Substitutions in a nanobody against 3-hydroxybutyryl-CoA dehydratase

The target is 3-hydroxybutyryl-CoA dehydratase from Eubacteriales, possibly a single domain of it, and the binder is a 124-residue nanobody.

Target sequence: MSLKGIVLKKMEDIKVGDVAYFSKTVTEADIMMFAQLSGDYAPQHVSAEFGKTMMYKSRIAHGMLTAGLICPVLNRLCGDGSVTYSQEIKFKSAVLLNDTVTVRGEVVELIPEENKVKIDVVCRKQGTGPEDRPLILAAFVQKLEITSLDV

Starting nanobody: EVQLVESGGGLVQPGGSLRLSCAASGFKVQYTYMSWVRQAPGKGLEWIGRISGSGSTKYNPSLKSLVTISRDNSKNTLYLQMNSLRAEDTATYYCAKAIKVSSDYGGHFYFDYWGQGTTVTVSS

Co-folded model of the target and the binder:
């Protein structure tokens, strides 16, 4: 099922209850790179002096930067070539400069007739548990793509 | 046209055993989480346990020693084995298709389809 560097998955390779994780510290470099890519230079993200005046006493990551950290988990669960068909994302808590974000994705339903997979996602700050408020709650519907690539 | 049909209920003596079945149609039982729940007369719903697509199970801690959930994918059927039955296990037993949804304080399961139930009466 894999070609050098490519891991394809078919519906039969995916099971309800499959779990994947991804973890990353969100650094100043990450925030500034996302600001450049997106054009979002709002001072809560990029101004150290403005960040000191906020209740968090720090700059905060763009919500969409943090949500982007979900993507590696989706690809691990659904394989290369899969794409997001739909998503719902709730931002529950701010991600501060140098927070470590851990993403957990879980396959919760298969829809083979549409070649789709439903994924439940929770993002948490490292060192927190289910008793604490999460950073992100999300639900994704991924569509598996069929490629002519023989692997 | 998802359907779930429970069967195997009936009268059983205290200390007895019973296996309930849940025949599913309109979907495959391995494509979703599946759960058993029960409702004693005049009481609310009580979750018994669930099974994942991989066959991994989780149970209500108060019932864990009394029940076993299993699945036969070739028959598209879910089972609940109950042992050492007591009068308080008298209830209507349902199987349900379950979807996990995350919340502020952990995951919850939403039951989007239910069977009509099968009644178990434990009486001497």
């Amino acid at each position: 099922m894999s070609l050098k560097g490519i891991v394809l998955k078919k519906m039969e390779d995916i099971k309800v209850g499959d779990v994947a994780y991804f973890s990353k510290t969100v650094t100043e470099a990450d925030i500034m790179m996302f600001a450049q890519l997106s054009g979002d230079y709002a001072p809560q993200h990029v101004s150290a002096e403005f960040g000191k005046t906020m209740m968090y006493k720090s700059r905060i990551a763009h919500g969409m930067l943090t949500a982007g950290l979900i993507c590696p988990v989706l690809n691990r669960l659904c394989g290369d070539g899969s794409v997001t068909y739909s998503q719902e994302i709730k931002f529950k808590s701010a991600v501060l400069l140098n927070d470590t974000v851990t993403v957990r994705g879980e396959v919760v339903e298969l829809i083979p007739e549409e070649n789709k997979v439903k994924i439940d996602v929770v993002c948490r700050k490292q060192g927190t548990g289910p008793e604490d408020r999460p950073l992100i709650l999300a639900a994704f519907v991924q569509k598996l793509e069929i490629t002519s690539l023989d692997v | 046209e998802v359907q779930l049909v429970e069967s195997g209920g009936g009268l059983v003596q205290p200390g007895g055993s019973l296996r309930l079945s849940c025949a599913a149609s309109g979907f495959k039982v391995q494509y979703t989480y599946m759960s058993w729940v029960r409702q004693a007369p005049g009481k609310g719903l009580e979750w018994i346990g669930r099974i994942s697509g991989s066959g991994s199970t989780k149970y209500n801690p108060s019932l864990k020693s009394l029940v076993t959930i299993s699945r036969d994918n070739s028959k598209n059927t879910l089972y609940l084995q109950m042992n050492s039955l007591r009068a308080e296990d008298t209830a209507t037993y349902y199987c349900a298709k379950a979807i996990k949804v995350s919340s502020d304080y952990g995951g919850h399961f939403y039951f989007d389809y239910w069977g009509q139930g099968t009644t178990v009466t434990v009486s001497s």

The site lies mostly on β-strands. It includes the target's stretches from D13 to D18 and from R104 to P112, along with strand residues such as E88, K90, D120 and L137, so acidic, basic and hydrophobic side chains are mixed together. The nanobody meets it with its three binding loops, CDR1, CDR2 and CDR3.

Numbering runs sequentially along each chain and follows no antibody scheme. Every substitution is in the nanobody, and each round is compared with the working design, the best variant so far. All structures and changes in binding described here are computed predictions, and none has been measured.

Round 1. I99E puts an acid in CDR3, replacing an isoleucine that only grazes the target's E109. Predicted affinity is lower, and the starting design stays. The variant cannot be placed reliably on the target, but repulsion between the two glutamates is a plausible cause.

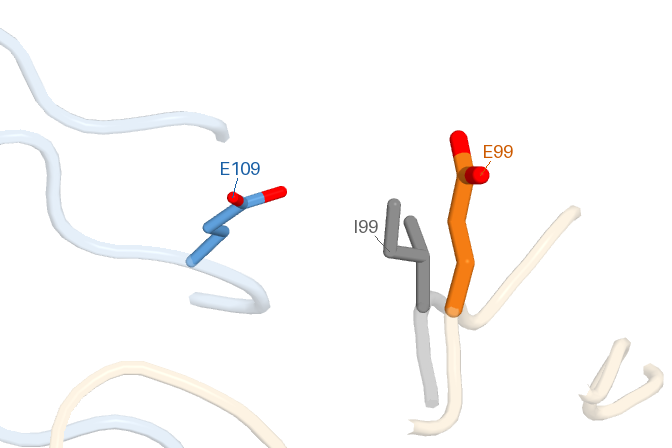
I99E beside target E109, with the old side chain in gray, the new one in orange and the target's residues in blue. Each close-up shows one of several predicted models, with close polar atoms joined by dashes; the text goes by what most predictions agree on, which may be fewer bonds.

Round 2. Y31I and Y105M replace two tyrosines. In CDR1, Y31 lies against target L110 and P112 and forms a backbone-to-backbone hydrogen bond with L110, while Y105 in CDR3 rests on target E131. Predicted affinity is essentially unchanged, and neither substitution is kept. I31 preserves the packing and the hydrogen bond, whereas M105 just brushes target P130. Position 31 apparently can do its job without an aromatic ring.

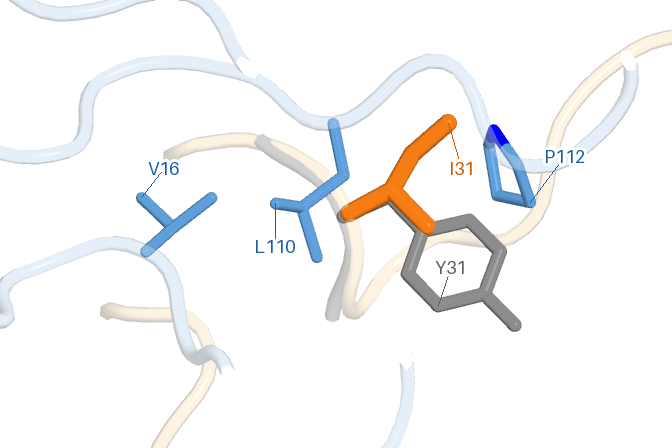
Y31I with target V16, L110 and P112.

Round 3. Y33L in CDR1 comes with S103N in CDR3. Y33 sits against target V16 and hydrogen-bonds to E106, and S103 makes slight contact with target P134 and L137. The pair lowers predicted affinity and is dropped. No dependable model of the complex emerges. Leucine has no hydroxyl to offer E106, which may matter, but the two effects cannot be separated.

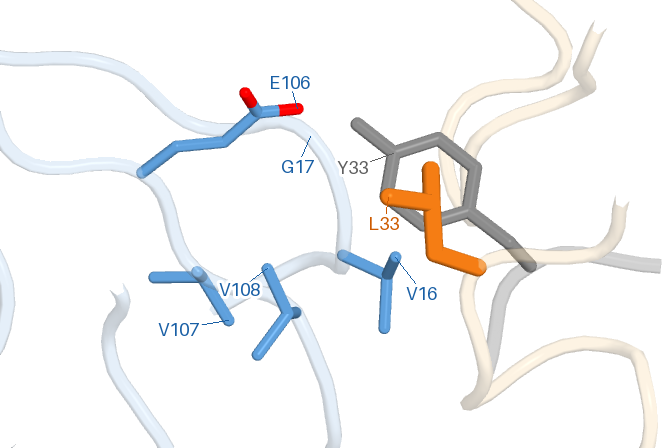
Y33L with target V16, G17, E106 and V108.

Round 4. S102G removes the side chain of a CDR3 serine that hydrogen-bonds to target D120 through both backbone and hydroxyl. With glycine, predicted affinity is lower, so the serine stays. The new contacts are uncertain, but losing the hydroxyl and making the loop more flexible could both loosen the hold on D120.

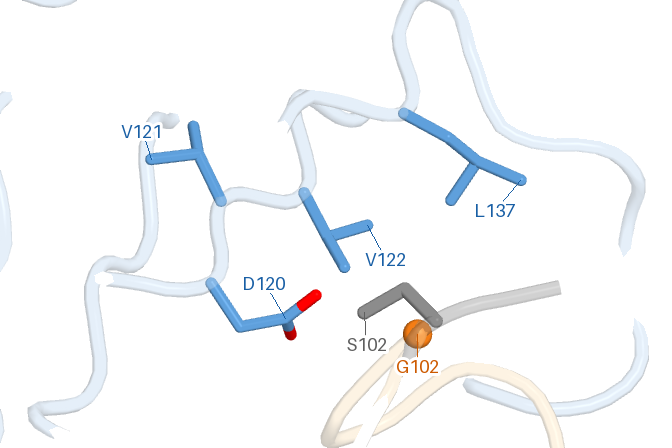
S102G with target D120, V121, V122 and L137.

Round 5. Y31W enlarges the ring lying on target L110 and P112, and G53I adds a branched side chain to a CDR2 glycine whose backbone hydrogen-bonds to that of target V16. Predicted affinity comes out lower, and both are discarded. There is no trustworthy structure to inspect. Isoleucine could crowd the close approach of the two backbones, although the tryptophan could also be responsible.

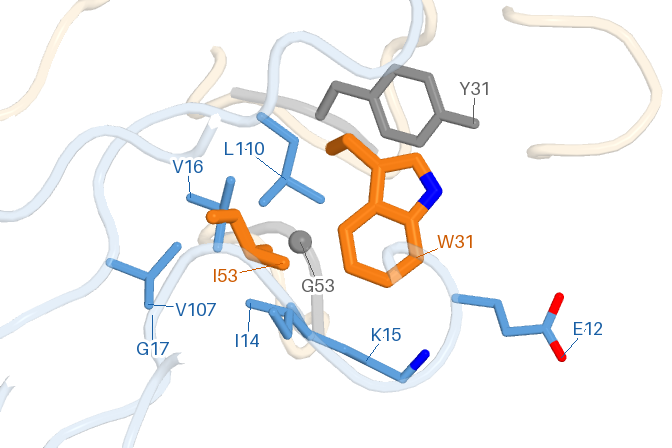
Y31W and G53I, laid onto the earlier design's pose, with target residues including K15, V16, G17 and L110.

Round 6. T32V changes a CDR1 threonine in light contact with target V16 and V108, while S102R replaces the serine bonded to target D120. This variant has lower predicted affinity and is set aside. Its placement is unresolved. Arginine complements an aspartate in charge, but it may be too long for a spot where serine already reaches. The valine's share is unknown.

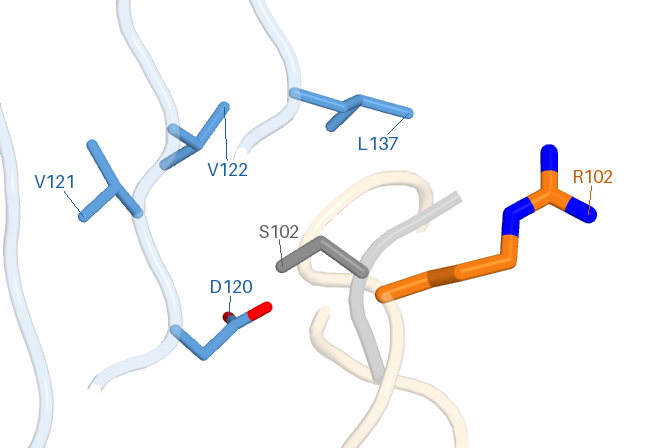
S102R with target D120, V121, V122 and L137.

Round 7. Y31K puts lysine in place of the tyrosine covering target L110 and P112. The result is lower predicted affinity, and tyrosine remains. No reliable pose is available, but since isoleucine is tolerated in round 2, this patch probably prefers a hydrophobic partner to a flexible, charged one.

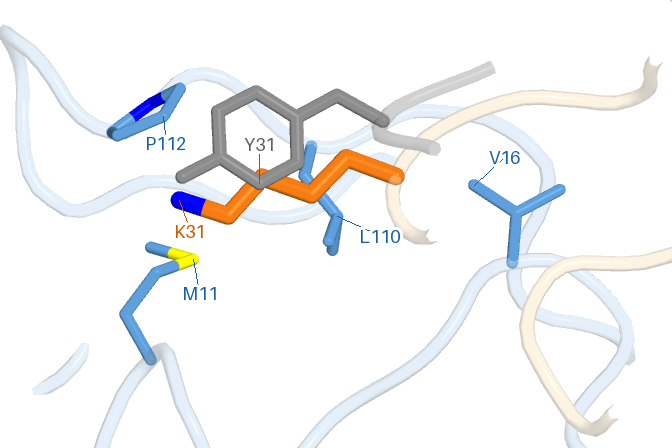
Y31K with target M11, V16, L110 and P112.

Round 8. Q30T in CDR1 and S103I in CDR3 alter two lightly engaged residues: Q30 grazes target V16, and S103 grazes target P134 and L137. Predicted affinity is much higher, and this becomes the working design. T30 stays peripheral, but I103 packs against target E88, I89, K90, L137 and A138. Elsewhere, the nanobody's Y33 gains packing with target E106, and its D104 loses a salt bridge to target K92. The nonpolar surface buried by isoleucine is the likelier explanation, although neither substitution is tested alone.

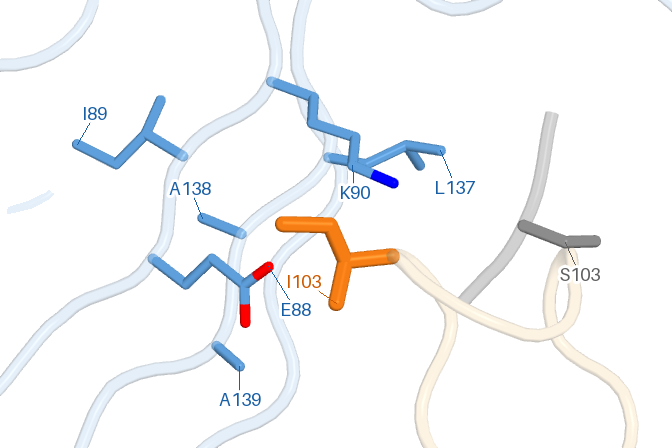
S103I, with the old binder laid onto the new pose, among target E88, I89, K90, L137, A138 and A139.

Round 9. S54R replaces a CDR2 serine that now only skims target K15 and V16, and G107Y replaces a CDR3 glycine with no lasting target contact. Together they give higher predicted affinity, and both are carried forward. R54 lies along target K15 and forms a salt bridge with D18, while Y107 finds no steady partner. The nanobody's D104 regains its salt bridge and its Y105 packs against target E131 and D132, but I103 loses its packing with target E88 and I89. The new charge pair plausibly helps, though an indirect effect of Y107 cannot be excluded.

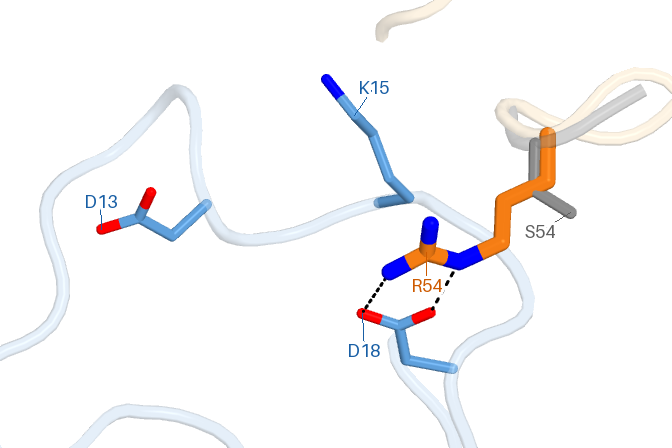
S54R with target D13, K15 and D18.

Round 10. S102N and I103Y enlarge neighboring CDR3 residues. S102 hydrogen-bonds to target D120, and I103, in the current model, only brushes target L137. Predicted affinity is much lower, so neither is retained. Yet N102 keeps the hydrogen bonds and adds packing with target D120 and V122, and Y103 still brushes L137. These contacts do not explain the loss.

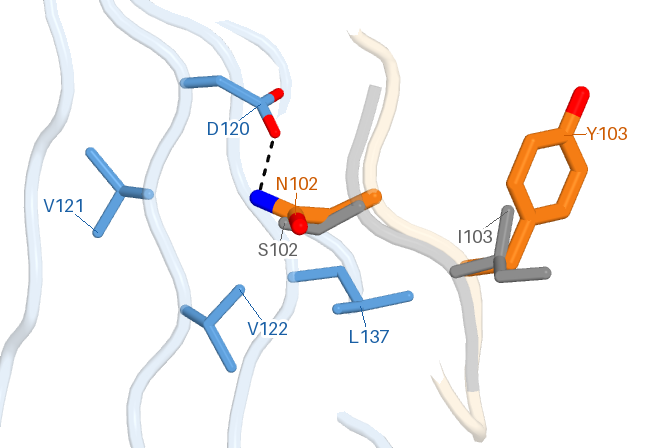
S102N and I103Y with target D120, V121, V122 and L137.

Round 11. V101N puts a polar amide in place of a CDR3 valine at the edge of target D120. Predicted affinity is higher, and N101 joins the working design. It touches target D120 and A139 only lightly. Elsewhere, Y33 gains packing with target G17 and V108, and R54 hydrogen-bonds to the backbone of target D13, while the nanobody's K97 and D104 lose their salt bridges. Asparagine may help indirectly, by altering how the loops settle, since its own contacts explain little.

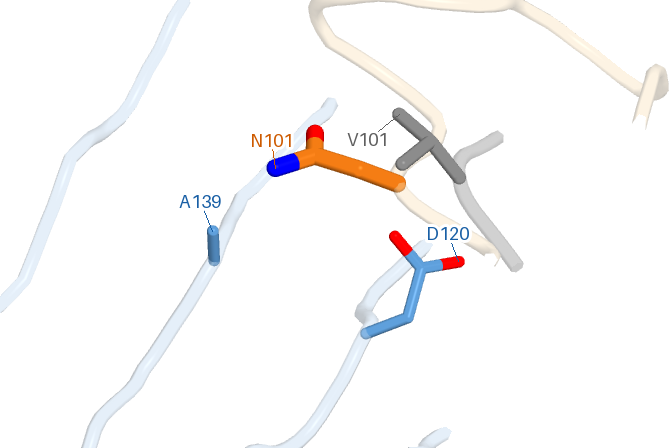
V101N with target D120 and A139.

Round 12. Y33M replaces a tyrosine that by now packs against target V16, G17, E106 and V108 and hydrogen-bonds to E106. Methionine leaves predicted affinity much lower and is not kept. The complex cannot be modelled with confidence, but a flexible hydrophobic chain seems a poor substitute for a flat ring with a polar tip.

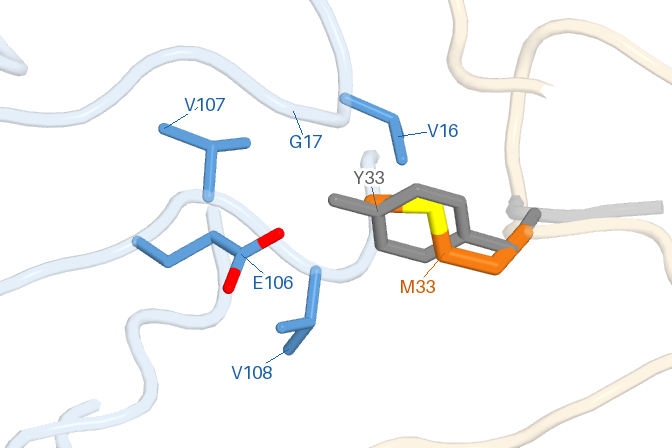
Y33M with target V16, G17, E106 and V108.

Round 13. Y33E changes the same tyrosine, the partner of target E106, and N101Y replaces the asparagine near target D120 and A139. Much lower predicted affinity follows, and the working design stands. No credible pose is obtained. A glutamate beside E106 would be expected to turn a hydrogen bond into repulsion, and the bulk at position 101 may add to the cost.

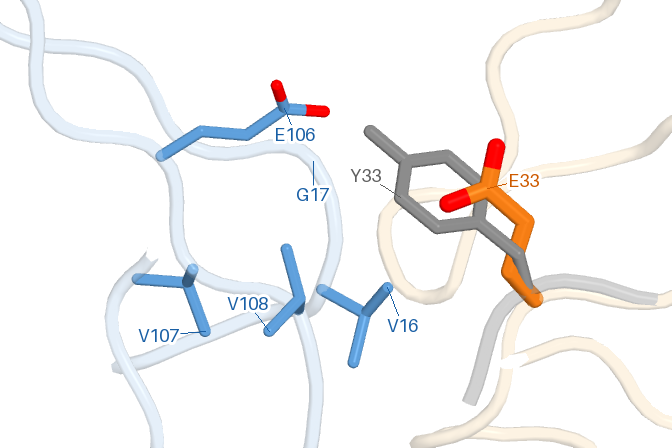
Y33E, laid onto the earlier design's pose, with target V16, G17, E106 and V108.

Round 14. Y33H offers a smaller ring where tyrosine spans target V16, G17, E106 and V108. Predicted affinity is lower, and tyrosine is kept. H33 retains the packing with V16 and the hydrogen bond to E106 but gives up the remaining packing. Doing part of tyrosine's job may be why histidine costs less than methionine.

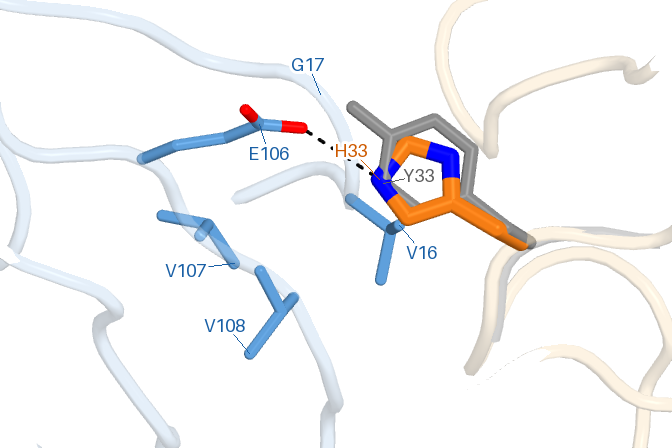
Y33H with target V16, G17, E106 and V108.

Round 15. Y33N exchanges that tyrosine, with its broad packing and its bond to target E106, for a short amide. Here predicted affinity is much lower, and the substitution is dropped. N33 scarcely reaches target V16 and V108 and makes no hydrogen bond to E106. A polar group is apparently of little use here without the length and surface of a ring.

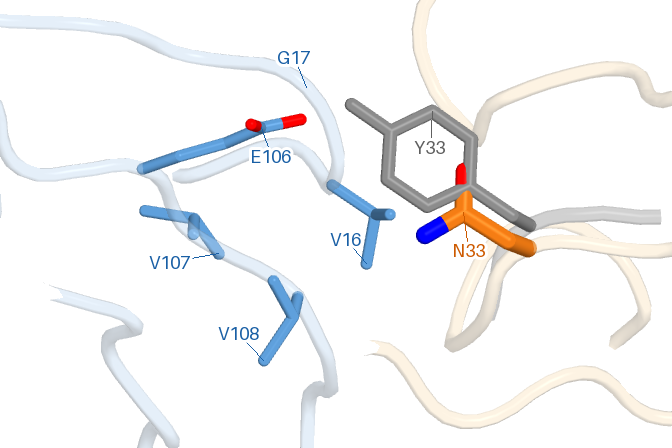
Y33N with target V16, G17, E106 and V108.

Round 16. Y31L alters the residue resting on target L110 and P112, and N101D places an acid where asparagine skims target D120 and A139. Predicted affinity is much lower for the pair, and neither is adopted. The binding geometry is uncertain. Because isoleucine is tolerated at position 31, repulsion between D101 and target D120 is the more natural suspect, but leucine need not fit as isoleucine does.

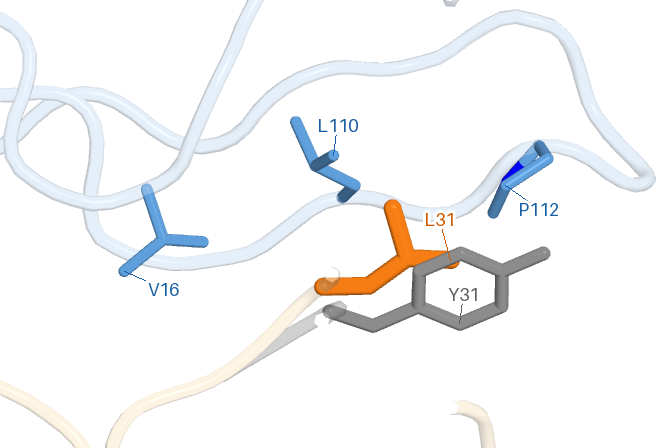
Y31L, laid onto the earlier design's pose, with target V16, L110 and P112.

Round 17. R54G removes the arginine that engages target D13, K15 and D18, and I103S restores serine where isoleucine now packs against target E88, K90, L137 and A138. The combination has much lower predicted affinity and is discarded. G54 and S103 keep only glancing contacts, and the return of salt bridges from the nanobody's K97 and D104 does not compensate. This supports the reading of rounds 8 and 9, without showing how the loss divides between the two positions.

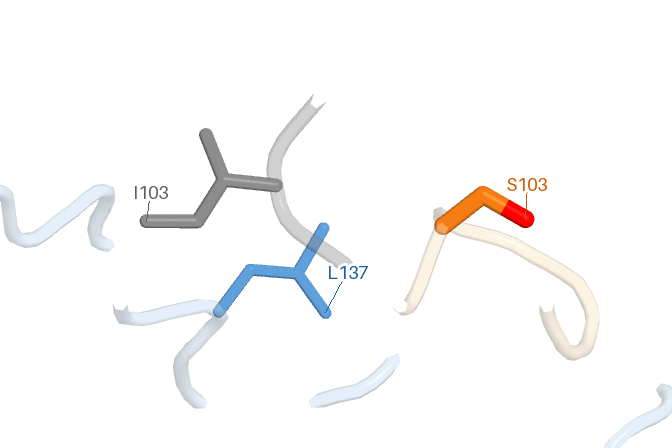
I103S near target L137, with the old binder laid onto the new pose.

Round 18. T32R replaces a threonine now packed against target E109, and N101I replaces the asparagine bordering target D120 and A139. Predicted affinity ends up much lower, leaving the working design in place. The nanobody shifts on the target, neither new residue holds a steady contact, and Y33 loses its packing with target E106 and V108. Either substitution might disturb the seating of the loops.

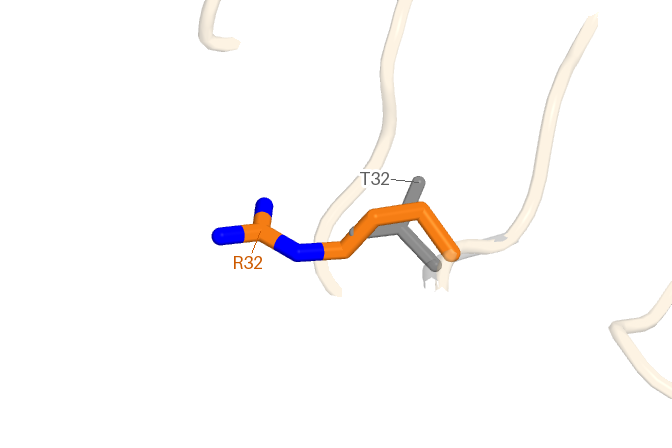
T32R, with the old binder laid onto the new pose and no target residue close enough to be drawn.

The best design overall is the one from round 11, which carries Q30T, S54R, V101N, S103I and G107Y. Its predicted affinity is much higher than that of the starting nanobody, and its interface is modelled with confidence.

Final nanobody: EVQLVESGGGLVQPGGSLRLSCAASGFKVTYTYMSWVRQAPGKGLEWIGRISGRGSTKYNPSLKSLVTISRDNSKNTLYLQMNSLRAEDTATYYCAKAIKNSIDYGYHFYFDYWGQGTTVTVSS

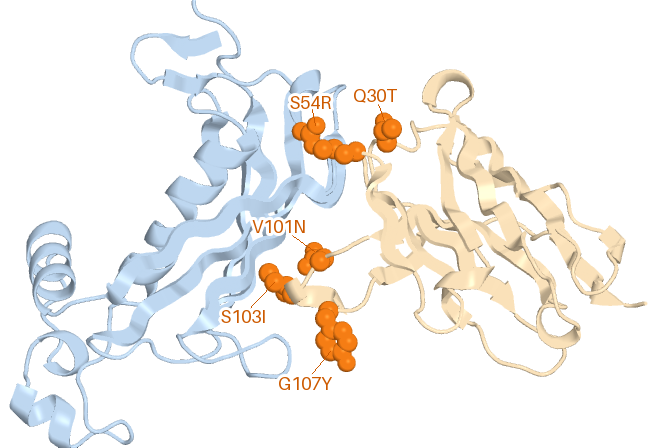
The whole final complex, with the target in pale blue, the nanobody in pale orange and the side chains that differ from the start as orange spheres.

Against this target, the predictions favor an interface shared among all three loops. The clearest preference is for tyrosine at nanobody position 33, where the ring covers target V16, G17 and V108 and the hydroxyl reaches E106. Position 31 suits a hydrophobic side chain, tyrosine or isoleucine, against target L110 and P112. In CDR3, serine is favored at 102 for hydrogen bonding to target D120, and asparagine is preferred to valine at 101. On the weaker evidence of paired substitutions, the predictions also favor isoleucine at 103 against target K90 and L137, arginine at 54 beside target D18, glycine at 53 and threonine at 32.

They disfavor lysine at 31, glycine at 102, losing the ring at 33, and placing an acid beside the target's own acids, as at 99 and probably at 33 and 101. Opposite charge alone is no guarantee, since the variants with arginine at 32 or 102 both have lower predicted affinity. The favored side chains appear to match their part of the target in size and reach as well as in chemistry.